# Antibody variants against organic hydroperoxide resistance protein

The target, organic hydroperoxide resistance protein from Alphaproteobacteria: MRSRTAPYQTQVTALGGRSGAAASADGRLKLRLDGPRDPAGKGTNPEQLFAAAYAACFLSSLQRVARDEGVELAADSNVTASVGLGERLSVLLSVDLPGVAEEEAARLAAAAHRICPYSRAIRGNVEVRLSVA

The starting antibody Fv: VH: EVQLVQSGAEVKKPGSSVKVSCKASGYTFKYYDISWVRQAPGQGLEWMGEIFAVYGTTYYAQKFQGRVTITADESTSTAYMELSSLRSEDTAVYYCAREKDNDGNLAYWGQGTLVTVSS VL: NFMLTQPHSVSESPGKTVTISCTRSSGSIRFYFVQWYQQRPGSAPTTVIYRNSSRPSGVPDRFSGSIDSSSNSASLTISGLKTEDEADYYCQSYDNSTNALVFGGGTKLTVL

Computed backbone of the complex, before any changes:
Amino acid sequence: MRSRTAPYQTQVTALGGRSGAAASADGRLKLRLDGPRDPAGKGTNPEQLFAAAYAACFLSSLQRVARDEGVELAADSNVTASVGLGERLSVLLSVDLPGVAEEEAARLAAAAHRICPYSRAIRGNVEVRLSVA
Amino acid sequence: EVQLVQSGAEVKKPGSSVKVSCKASGYTFKYYDISWVRQAPGQGLEWMGEIFAVYGTTYYAQKFQGRVTITADESTSTAYMELSSLRSEDTAVYYCAREKDNDGNLAYWGQGTLVTVSS
Amino acid sequence: NFMLTQPHSVSESPGKTVTISCTRSSGSIRFYFVQWYQQRPGSAPTTVIYRNSSRPSGVPDRFSGSIDSSSNSASLTISGLKTEDEADYYCQSYDNSTNALVFGGGTKLTVL
Repeated sequence: MRSRTAPYQTQVTALGGRSGAAASADGRLKLRLDGPRDPAGKGTNPEQLFAAAYAACFLSSLQRVARDEGVELAADSNVTASVGLGERLSVLLSVDLPGVAEEEAARLAAAAHRICPYSRAIRGNVEVRLSVA
Repeated sequence: EVQLVQSGAEVKKPGSSVKVSCKASGYTFKYYDISWVRQAPGQGLEWMGEIFAVYGTTYYAQKFQGRVTITADESTSTAYMELSSLRSEDTAVYYCAREKDNDGNLAYWGQGTLVTVSS
Repeated sequence: NFMLTQPHSVSESPGKTVTISCTRSSGSIRFYFVQWYQQRPGSAPTTVIYRNSSRPSGVPDRFSGSIDSSSNSASLTISGLKTEDEADYYCQSYDNSTNALVFGGGTKLTVL
């Protein structure tokens, strides 16, 4: 998307809740949902989908911050989002930036957490812990 | 050390506008929201709005919608709050403040700017 | 979209314990973090509690915060009161529906 006035939008429809299916209107996302403790289930779940979205978005924010600060990120740089669901969501973002010193990686992760759209969407609600490898 | 330093006190007439500045130092300005909070004499704290400089996104309290404009200049690390159509009840100390994290905690505050609207 | 209601004033003797309430008018208080600020005359507010119950560095452990979902309220508790605790105290939370920070009306604490 290159327009400043027309932000990207997408639609996903779910049936059956936590045991069911979800598909995007454009057909790019088509998946089965099963409970995480269902031994016969092979589908994903809302917590895995949130973790995948957050990890990918957070890595993108890290790349932006690194570029702004003149830090080159290795191609195998990665983020793992550990998502738990108790009374509310909890998140641990584990950041691995090969070749970046631990102190610098922590600083980049903190900055990424400030600008990441998903971090901002859960502002004031969900505690997000940051860890660097 | 994070610091927020505001412009000096102002005396304004009703119907005019005031623009208060907040110069930030000790951090990367564009990565943090700047909120504006006011406090009339003897009264409580009142959130007016905020700006997130990296995206230019602003949010305003409903009470001030249409009268307040919050802006930021990345090149000078300075946020501005402009309040128009001033009334005597706009007499207050105006603060800028910054969150430390995404928890809603305004951990850093400017020294405050007294704006007096005298009739 | 919601209000945070605090008592106008509270008072207590040095060495005693005081609790200041903060009641949310709509929506559940447990879904968004509550902060507490201390403000002395002529000074900007300073945080004494964030994320419901956490203390910033330098804030004594006699300051504590809690949430009571059944009364839809938060509480700031100050034990072992000292005369320097005399100040105004504000609770604050976030309103996701309007992207606004919401302050309580403030409580004047007097230490007699």

The site is rich in arginine. Target helices present Arg64, Asp68 and Glu69, the nonpolar Val65, Ala111 and Ile115, and Arg114 and Arg120. Target loops add Arg88 and the stretch from Arg123 to Glu127. Numbering is sequential along each chain and follows no antibody scheme.

All structures and outcomes here are computed, not measured, and are judged at the modelled interface. The starting design is the first running best.

## Contacts with target Asp68, Arg88 and Asn125

Heavy-chain Lys30 forms a salt bridge with target Asp68, and the backbone of light-chain Phe31 hydrogen-bonds to target Asn125. Is arginine in place of both positive, negative or null for affinity?

Prediction: Null, most likely. Heavy-chain Arg30 keeps the bridge but sits near the like charge of target Arg64. Light-chain Arg31 makes only glancing contact. Neither mutation is kept.

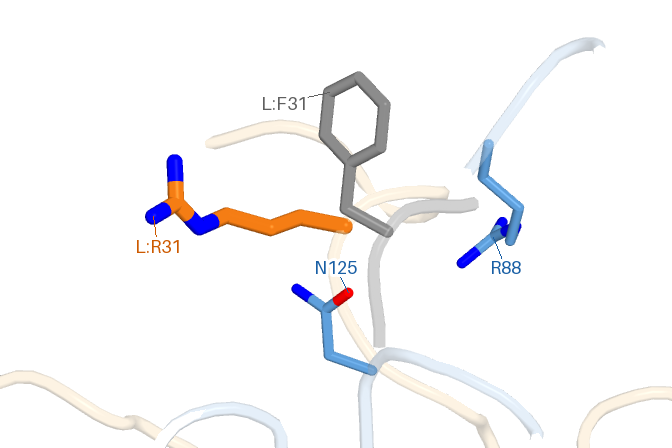
Arginine (orange, new) in place of light-chain Phe31 (gray, old), with target Arg88 and Asn125 (blue). Throughout, dashed lines are the polar contacts of just the one model drawn; some don't hold up in repeat predictions, and the text doesn't count them.

Light-chain Arg30 pairs with target Glu87 and bonds through its backbone to target Arg88. Would glycine in its place, with lysine in place of light-chain Phe31, destabilise the complex?

Prediction: No, stability likely stays the same, and the running best stands. The salt bridge goes, but both backbone bonds survive, which suggests that these side chains matter little.

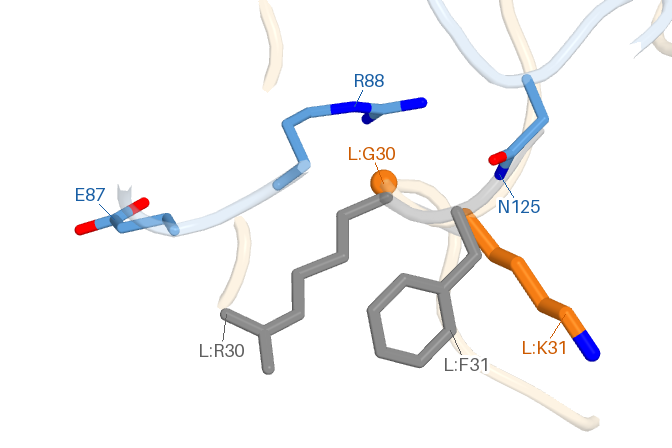
Glycine and lysine in place of light-chain Arg30 and Phe31, with target Glu87, Arg88 and Asn125.

## Around target Arg114 and Arg123

Heavy-chain Tyr32, in CDR-H1, lies against target Arg114. How would affinity compare in a variant that differs only by arginine in its place?

Prediction: Far lower affinity than the running best. No reliable pose emerges, so the new contacts are unknown. Plausibly, trading an aromatic ring for a positive charge beside an arginine turns packing into repulsion.

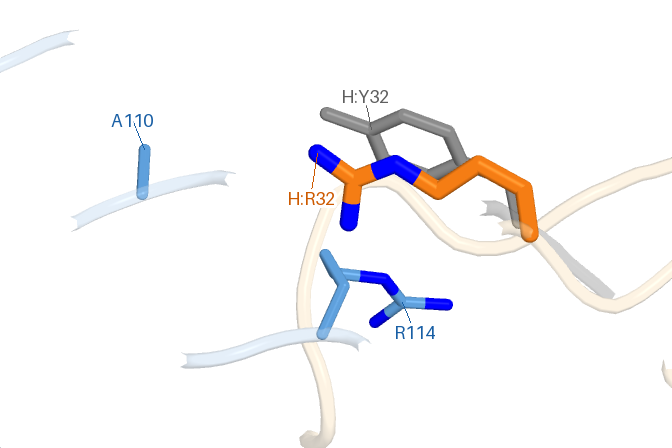
Arginine in place of heavy-chain Tyr32, laid onto the earlier design's pose, with target Ala110 and Arg114.

Heavy-chain Glu50, in CDR-H2, forms a salt bridge with target Arg123. How would you rate glutamine in its place for affinity?

Prediction: Negative, most likely, and the variant cannot be placed with confidence. Glutamine has nearly the shape of glutamate but is neutral, so the charge is probably what counts here.

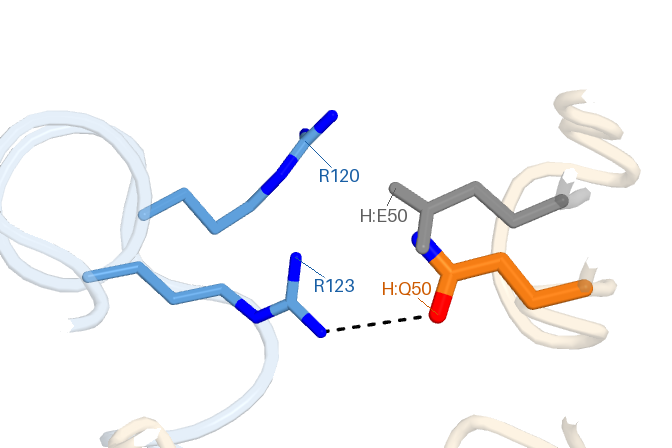
Glutamine in place of heavy-chain Glu50, with target Arg120 and Arg123.

## The helical surface around target Ile115

Heavy-chain Tyr31 rests on target Val65, Ala111 and Ile115 and hydrogen-bonds to target Asp68. Heavy-chain Tyr55 leans on target Arg64, bonding to it and to the backbone of target Ile115. Would threonine in place of Tyr31 and leucine in place of Tyr55 destabilise the complex?

Prediction: Yes, likely by a large margin. The pose is uncertain, but the smaller side chains presumably cannot match tyrosine's broad ring and far-reaching hydroxyl. Either mutation, or both, could be responsible.

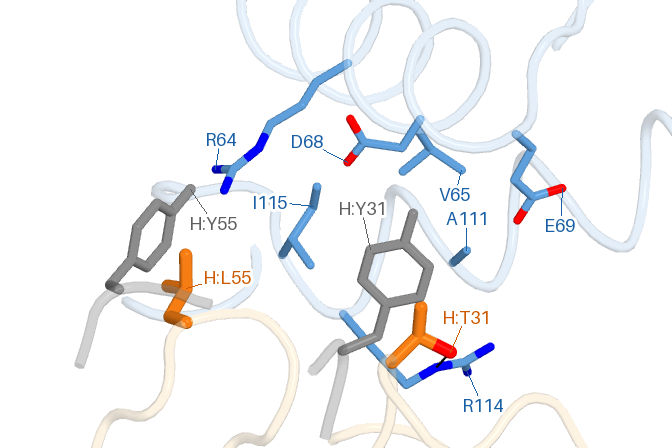
Threonine and leucine in place of heavy-chain Tyr31 and Tyr55, with target Arg64, Val65, Asp68, Ala111 and Ile115.

Heavy-chain Val54, in CDR-H2, only grazes target Ile115. Imagine tyrosine in its place: how would affinity compare?

Prediction: Much higher affinity, and this variant becomes the running best. Heavy-chain Tyr54 packs against target Arg64 and Ile115 and hydrogen-bonds to target Arg64 and Asp68. Its neighbours adjust: heavy-chain Tyr55 shifts its packing from target Arg64 to Ile115, heavy-chain Tyr31 bonds to target Glu69, and heavy-chain Lys30 loses its bridge. The ring appears to fill space that valine leaves empty while reaching polar partners.

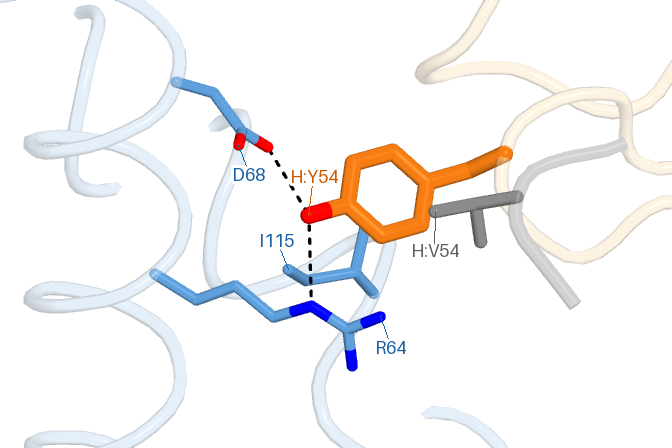
Tyrosine in place of heavy-chain Val54, with target Arg64, Asp68 and Ile115.

## From target Arg120 to Asn125

Light-chain Tyr32, in CDR-L1, sits against target Asn125. Is phenylalanine in its place positive, negative or null for affinity?

Prediction: Null, most likely, and the mutation is not kept. Phenylalanine makes the same contact, so the hydroxyl seems dispensable.

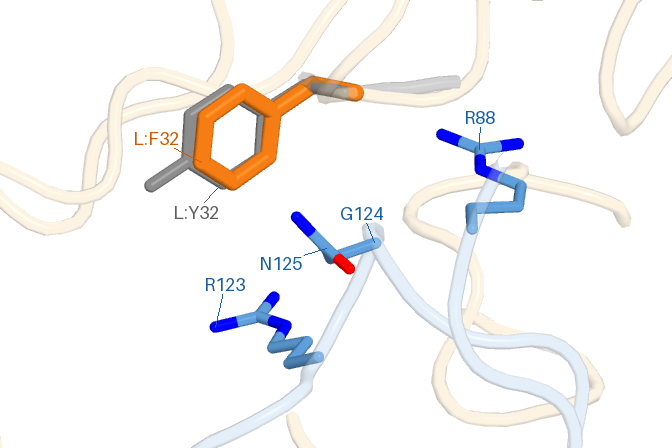
Phenylalanine in place of light-chain Tyr32, with target Arg88, Arg123, Gly124 and Asn125.

Heavy-chain Asp33 forms salt bridges with target Arg114, Arg120 and Arg123, and light-chain Tyr94 packs against the last of these. Would threonine in place of Asp33 and valine in place of Tyr94 destabilise the complex?

Prediction: No, stability likely stays the same, and the running best is unchanged. Both new residues hardly reach the target. Contacts gained elsewhere may compensate: heavy-chain Lys30 and Asp101 pair with target Asp68 and Arg114 respectively, and light-chain Asn96 bonds to the backbone of target Arg123.

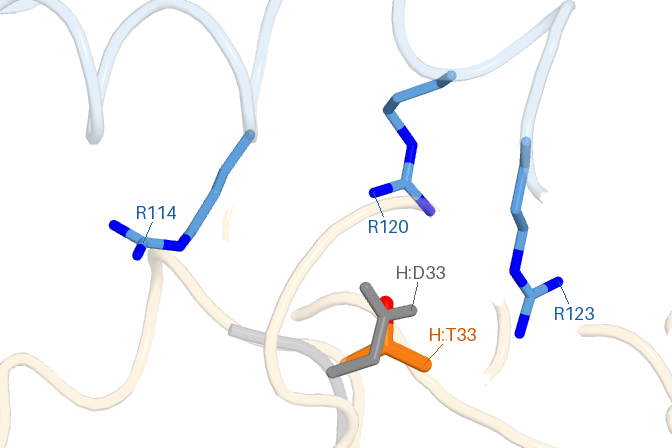
Threonine in place of heavy-chain Asp33, with target Arg114, Arg120 and Arg123.

Suppose the only mutation is asparagine in place of light-chain Tyr94, the CDR-L3 ring against target Arg123. How would affinity compare?

Prediction: Roughly unchanged, so tyrosine stays. Asparagine just brushes target Arg123 and Gly124, while heavy-chain Lys30 regains its bridge. As with valine, the ring appears optional.

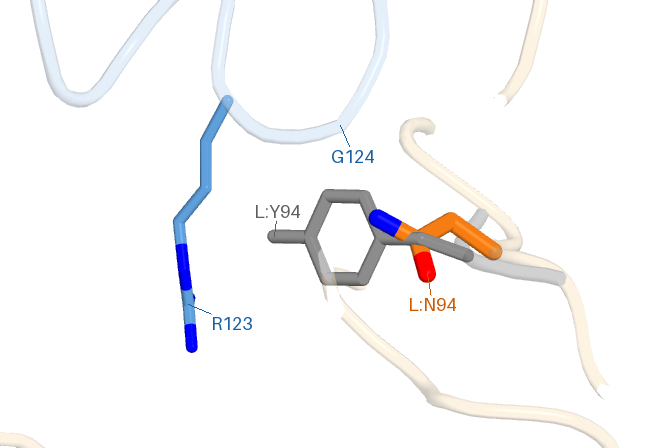
Asparagine in place of light-chain Tyr94, with target Arg123 and Gly124.

Heavy-chain Phe52, in CDR-H2, contacts target Ile115 and Arg120. How would you rate leucine in its place for affinity?

Prediction: Positive, most likely, giving a new running best. Leucine keeps only the packing against target Arg120. Heavy-chain Asn102 gains contact with target His113, and heavy-chain Tyr31 loses contact with target Ile115. A smaller nonpolar residue may fit more easily, but the contacts do not clearly explain the gain.

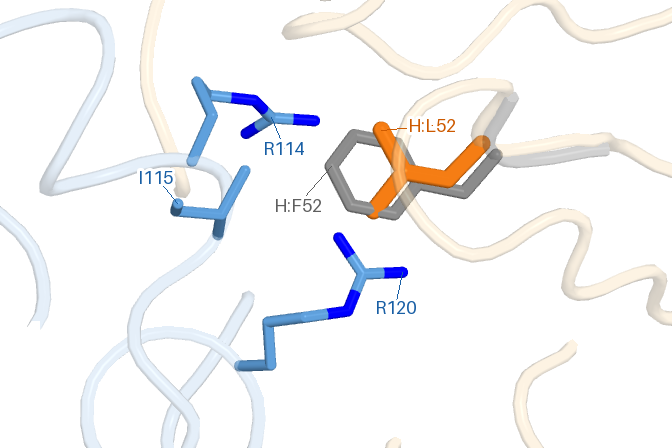
Leucine in place of heavy-chain Phe52, with target Arg114, Ile115 and Arg120.

## CDR-H3 and its surroundings

Heavy-chain Asp103 lightly touches target Gly124. Would you expect tyrosine in its place to destabilise the complex?

Prediction: Yes, the complex is likely destabilised. Tyrosine packs against target Glu127 and bonds to the backbone of target Val128. However, light-chain Arg51 loses its packing with target Glu127, heavy-chain Tyr54 its packing with target Arg64, and heavy-chain Asp33 its bridge to target Arg123. The new contacts seem to cost more than they bring.

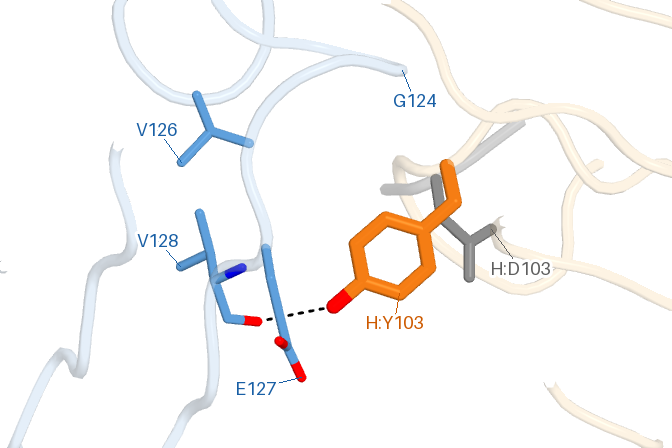
Tyrosine in place of heavy-chain Asp103, with target Gly124, Val126, Glu127 and Val128.

Heavy-chain Glu99 lies along target Arg114 and forms salt bridges with it and target Arg123. With aspartate in its place, how would affinity compare?

Prediction: Lower affinity than the running best. Both bridges persist, but heavy-chain Asp101 and Asn102 lose their hydrogen bonds to target Arg114. The shorter acid may make the loop shift to keep its charge paired.

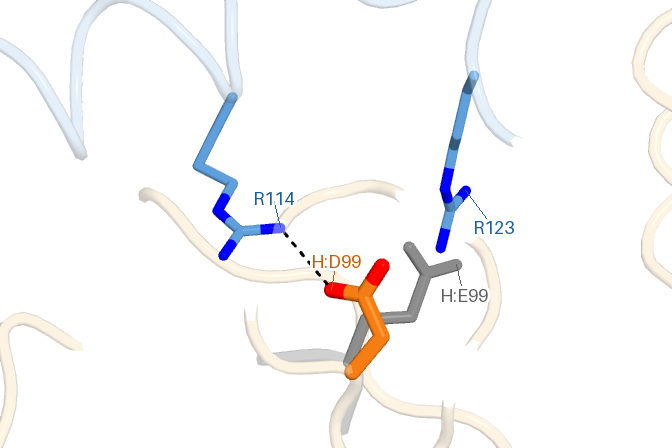
Aspartate in place of heavy-chain Glu99, with target Arg114 and Arg123.

Heavy-chain Asp33 pairs with target Arg114, Arg120 and Arg123, while light-chain Tyr32 now only skims the target loops. Is tyrosine in place of Asp33, with methionine in place of that Tyr32, positive, negative or null for affinity?

Prediction: Strongly negative, most likely. Heavy-chain Tyr33 packs against target Arg123 without the bridges, and light-chain Tyr94 loses a hydrogen bond to that arginine. Light-chain Met32 contacts target Gly124 and Asn125. Since the variant with heavy-chain Thr33 tolerates losing the charge, bulk is a likelier cause, though the methionine cannot be excluded.

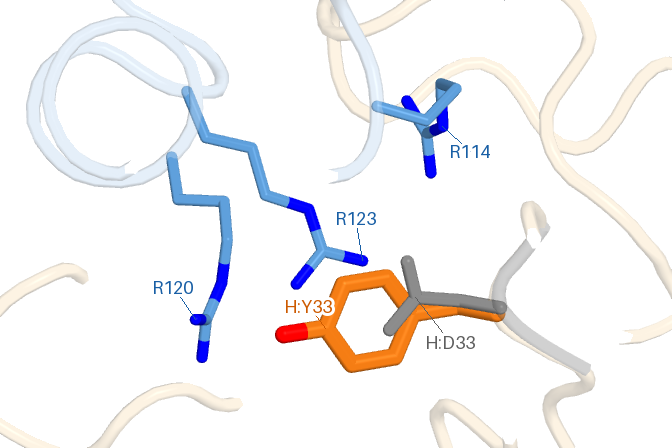
Tyrosine in place of heavy-chain Asp33, with target Arg114, Arg120 and Arg123.

Heavy-chain Asn102 touches target His113 and Arg123, and hydrogen-bonds to target Arg114 and the backbones of target Ser119 and Gly124. Light-chain Leu101, in CDR-L3, has no consistent target contact. Would glycine in place of Asn102 and methionine in place of Leu101 destabilise the complex?

Prediction: No, the complex is likely stabilised, and both mutations are kept. Glycine retains only the backbone-to-backbone bond with target Gly124, and methionine scarcely reaches target Arg123. The contacts do not account for the gain. Glycine might relieve loop strain, but neither mutation is tested alone.

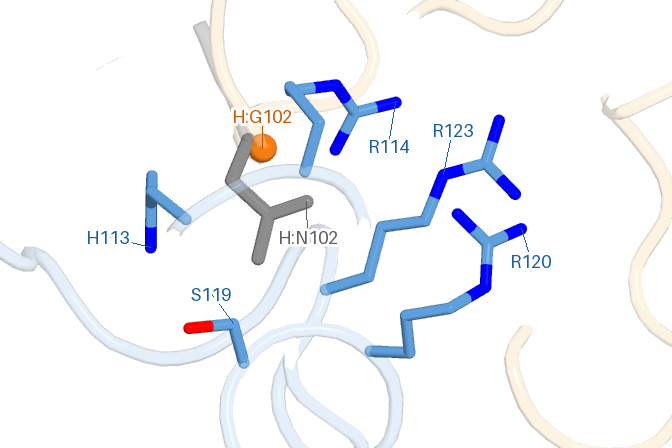
Glycine in place of heavy-chain Asn102, with target His113, Arg114, Ser119, Arg120 and Arg123.

## The whole interface

The best design overall carries heavy-chain Leu52, Tyr54 and Gly102 and light-chain Met101, and is predicted to bind far better than the start.

Its sequence: VH: EVQLVQSGAEVKKPGSSVKVSCKASGYTFKYYDISWVRQAPGQGLEWMGEILAYYGTTYYAQKFQGRVTITADESTSTAYMELSSLRSEDTAVYYCAREKDGDGNLAYWGQGTLVTVSS VL: NFMLTQPHSVSESPGKTVTISCTRSSGSIRFYFVQWYQQRPGSAPTTVIYRNSSRPSGVPDRFSGSIDSSSNSASLTISGLKTEDEADYYCQSYDNSTNAMVFGGGTKLTVL

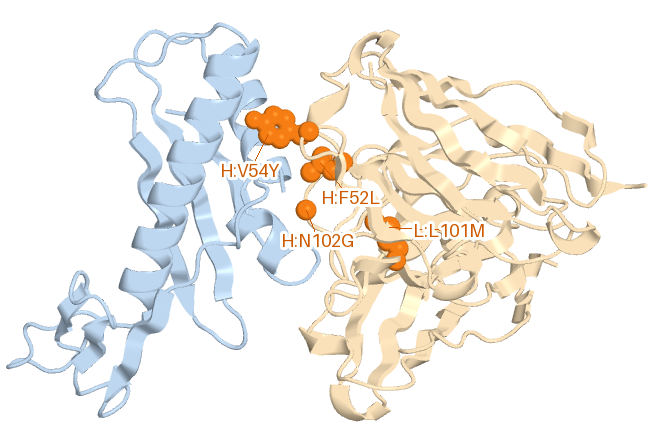
The final complex, with the target pale blue, the binder pale orange and side chains that differ from the start as orange spheres.

On the target helices, the predictions favor tyrosines that combine packing with hydrogen bonds, most clearly heavy-chain Tyr54 and, judged as a pair, heavy-chain Tyr31 and Tyr55. Heavy-chain Tyr32 suits target Arg114, while leucine is preferred to phenylalanine at heavy-chain position 52.

Among the target arginines, they favor glutamate at heavy-chain positions 50 and 99, apparently for charge at the first and reach at the second. The target loops are held largely through backbone bonds, including those from heavy-chain Gly102 and the unvaried light-chain Phe33 to target Gly124. Light-chain positions 30, 31 and 94 tolerate other side chains.

The predictions argue against a positive charge at heavy-chain position 32, and against a bulky ring at heavy-chain position 103 and probably 33, even where that ring makes contacts of its own.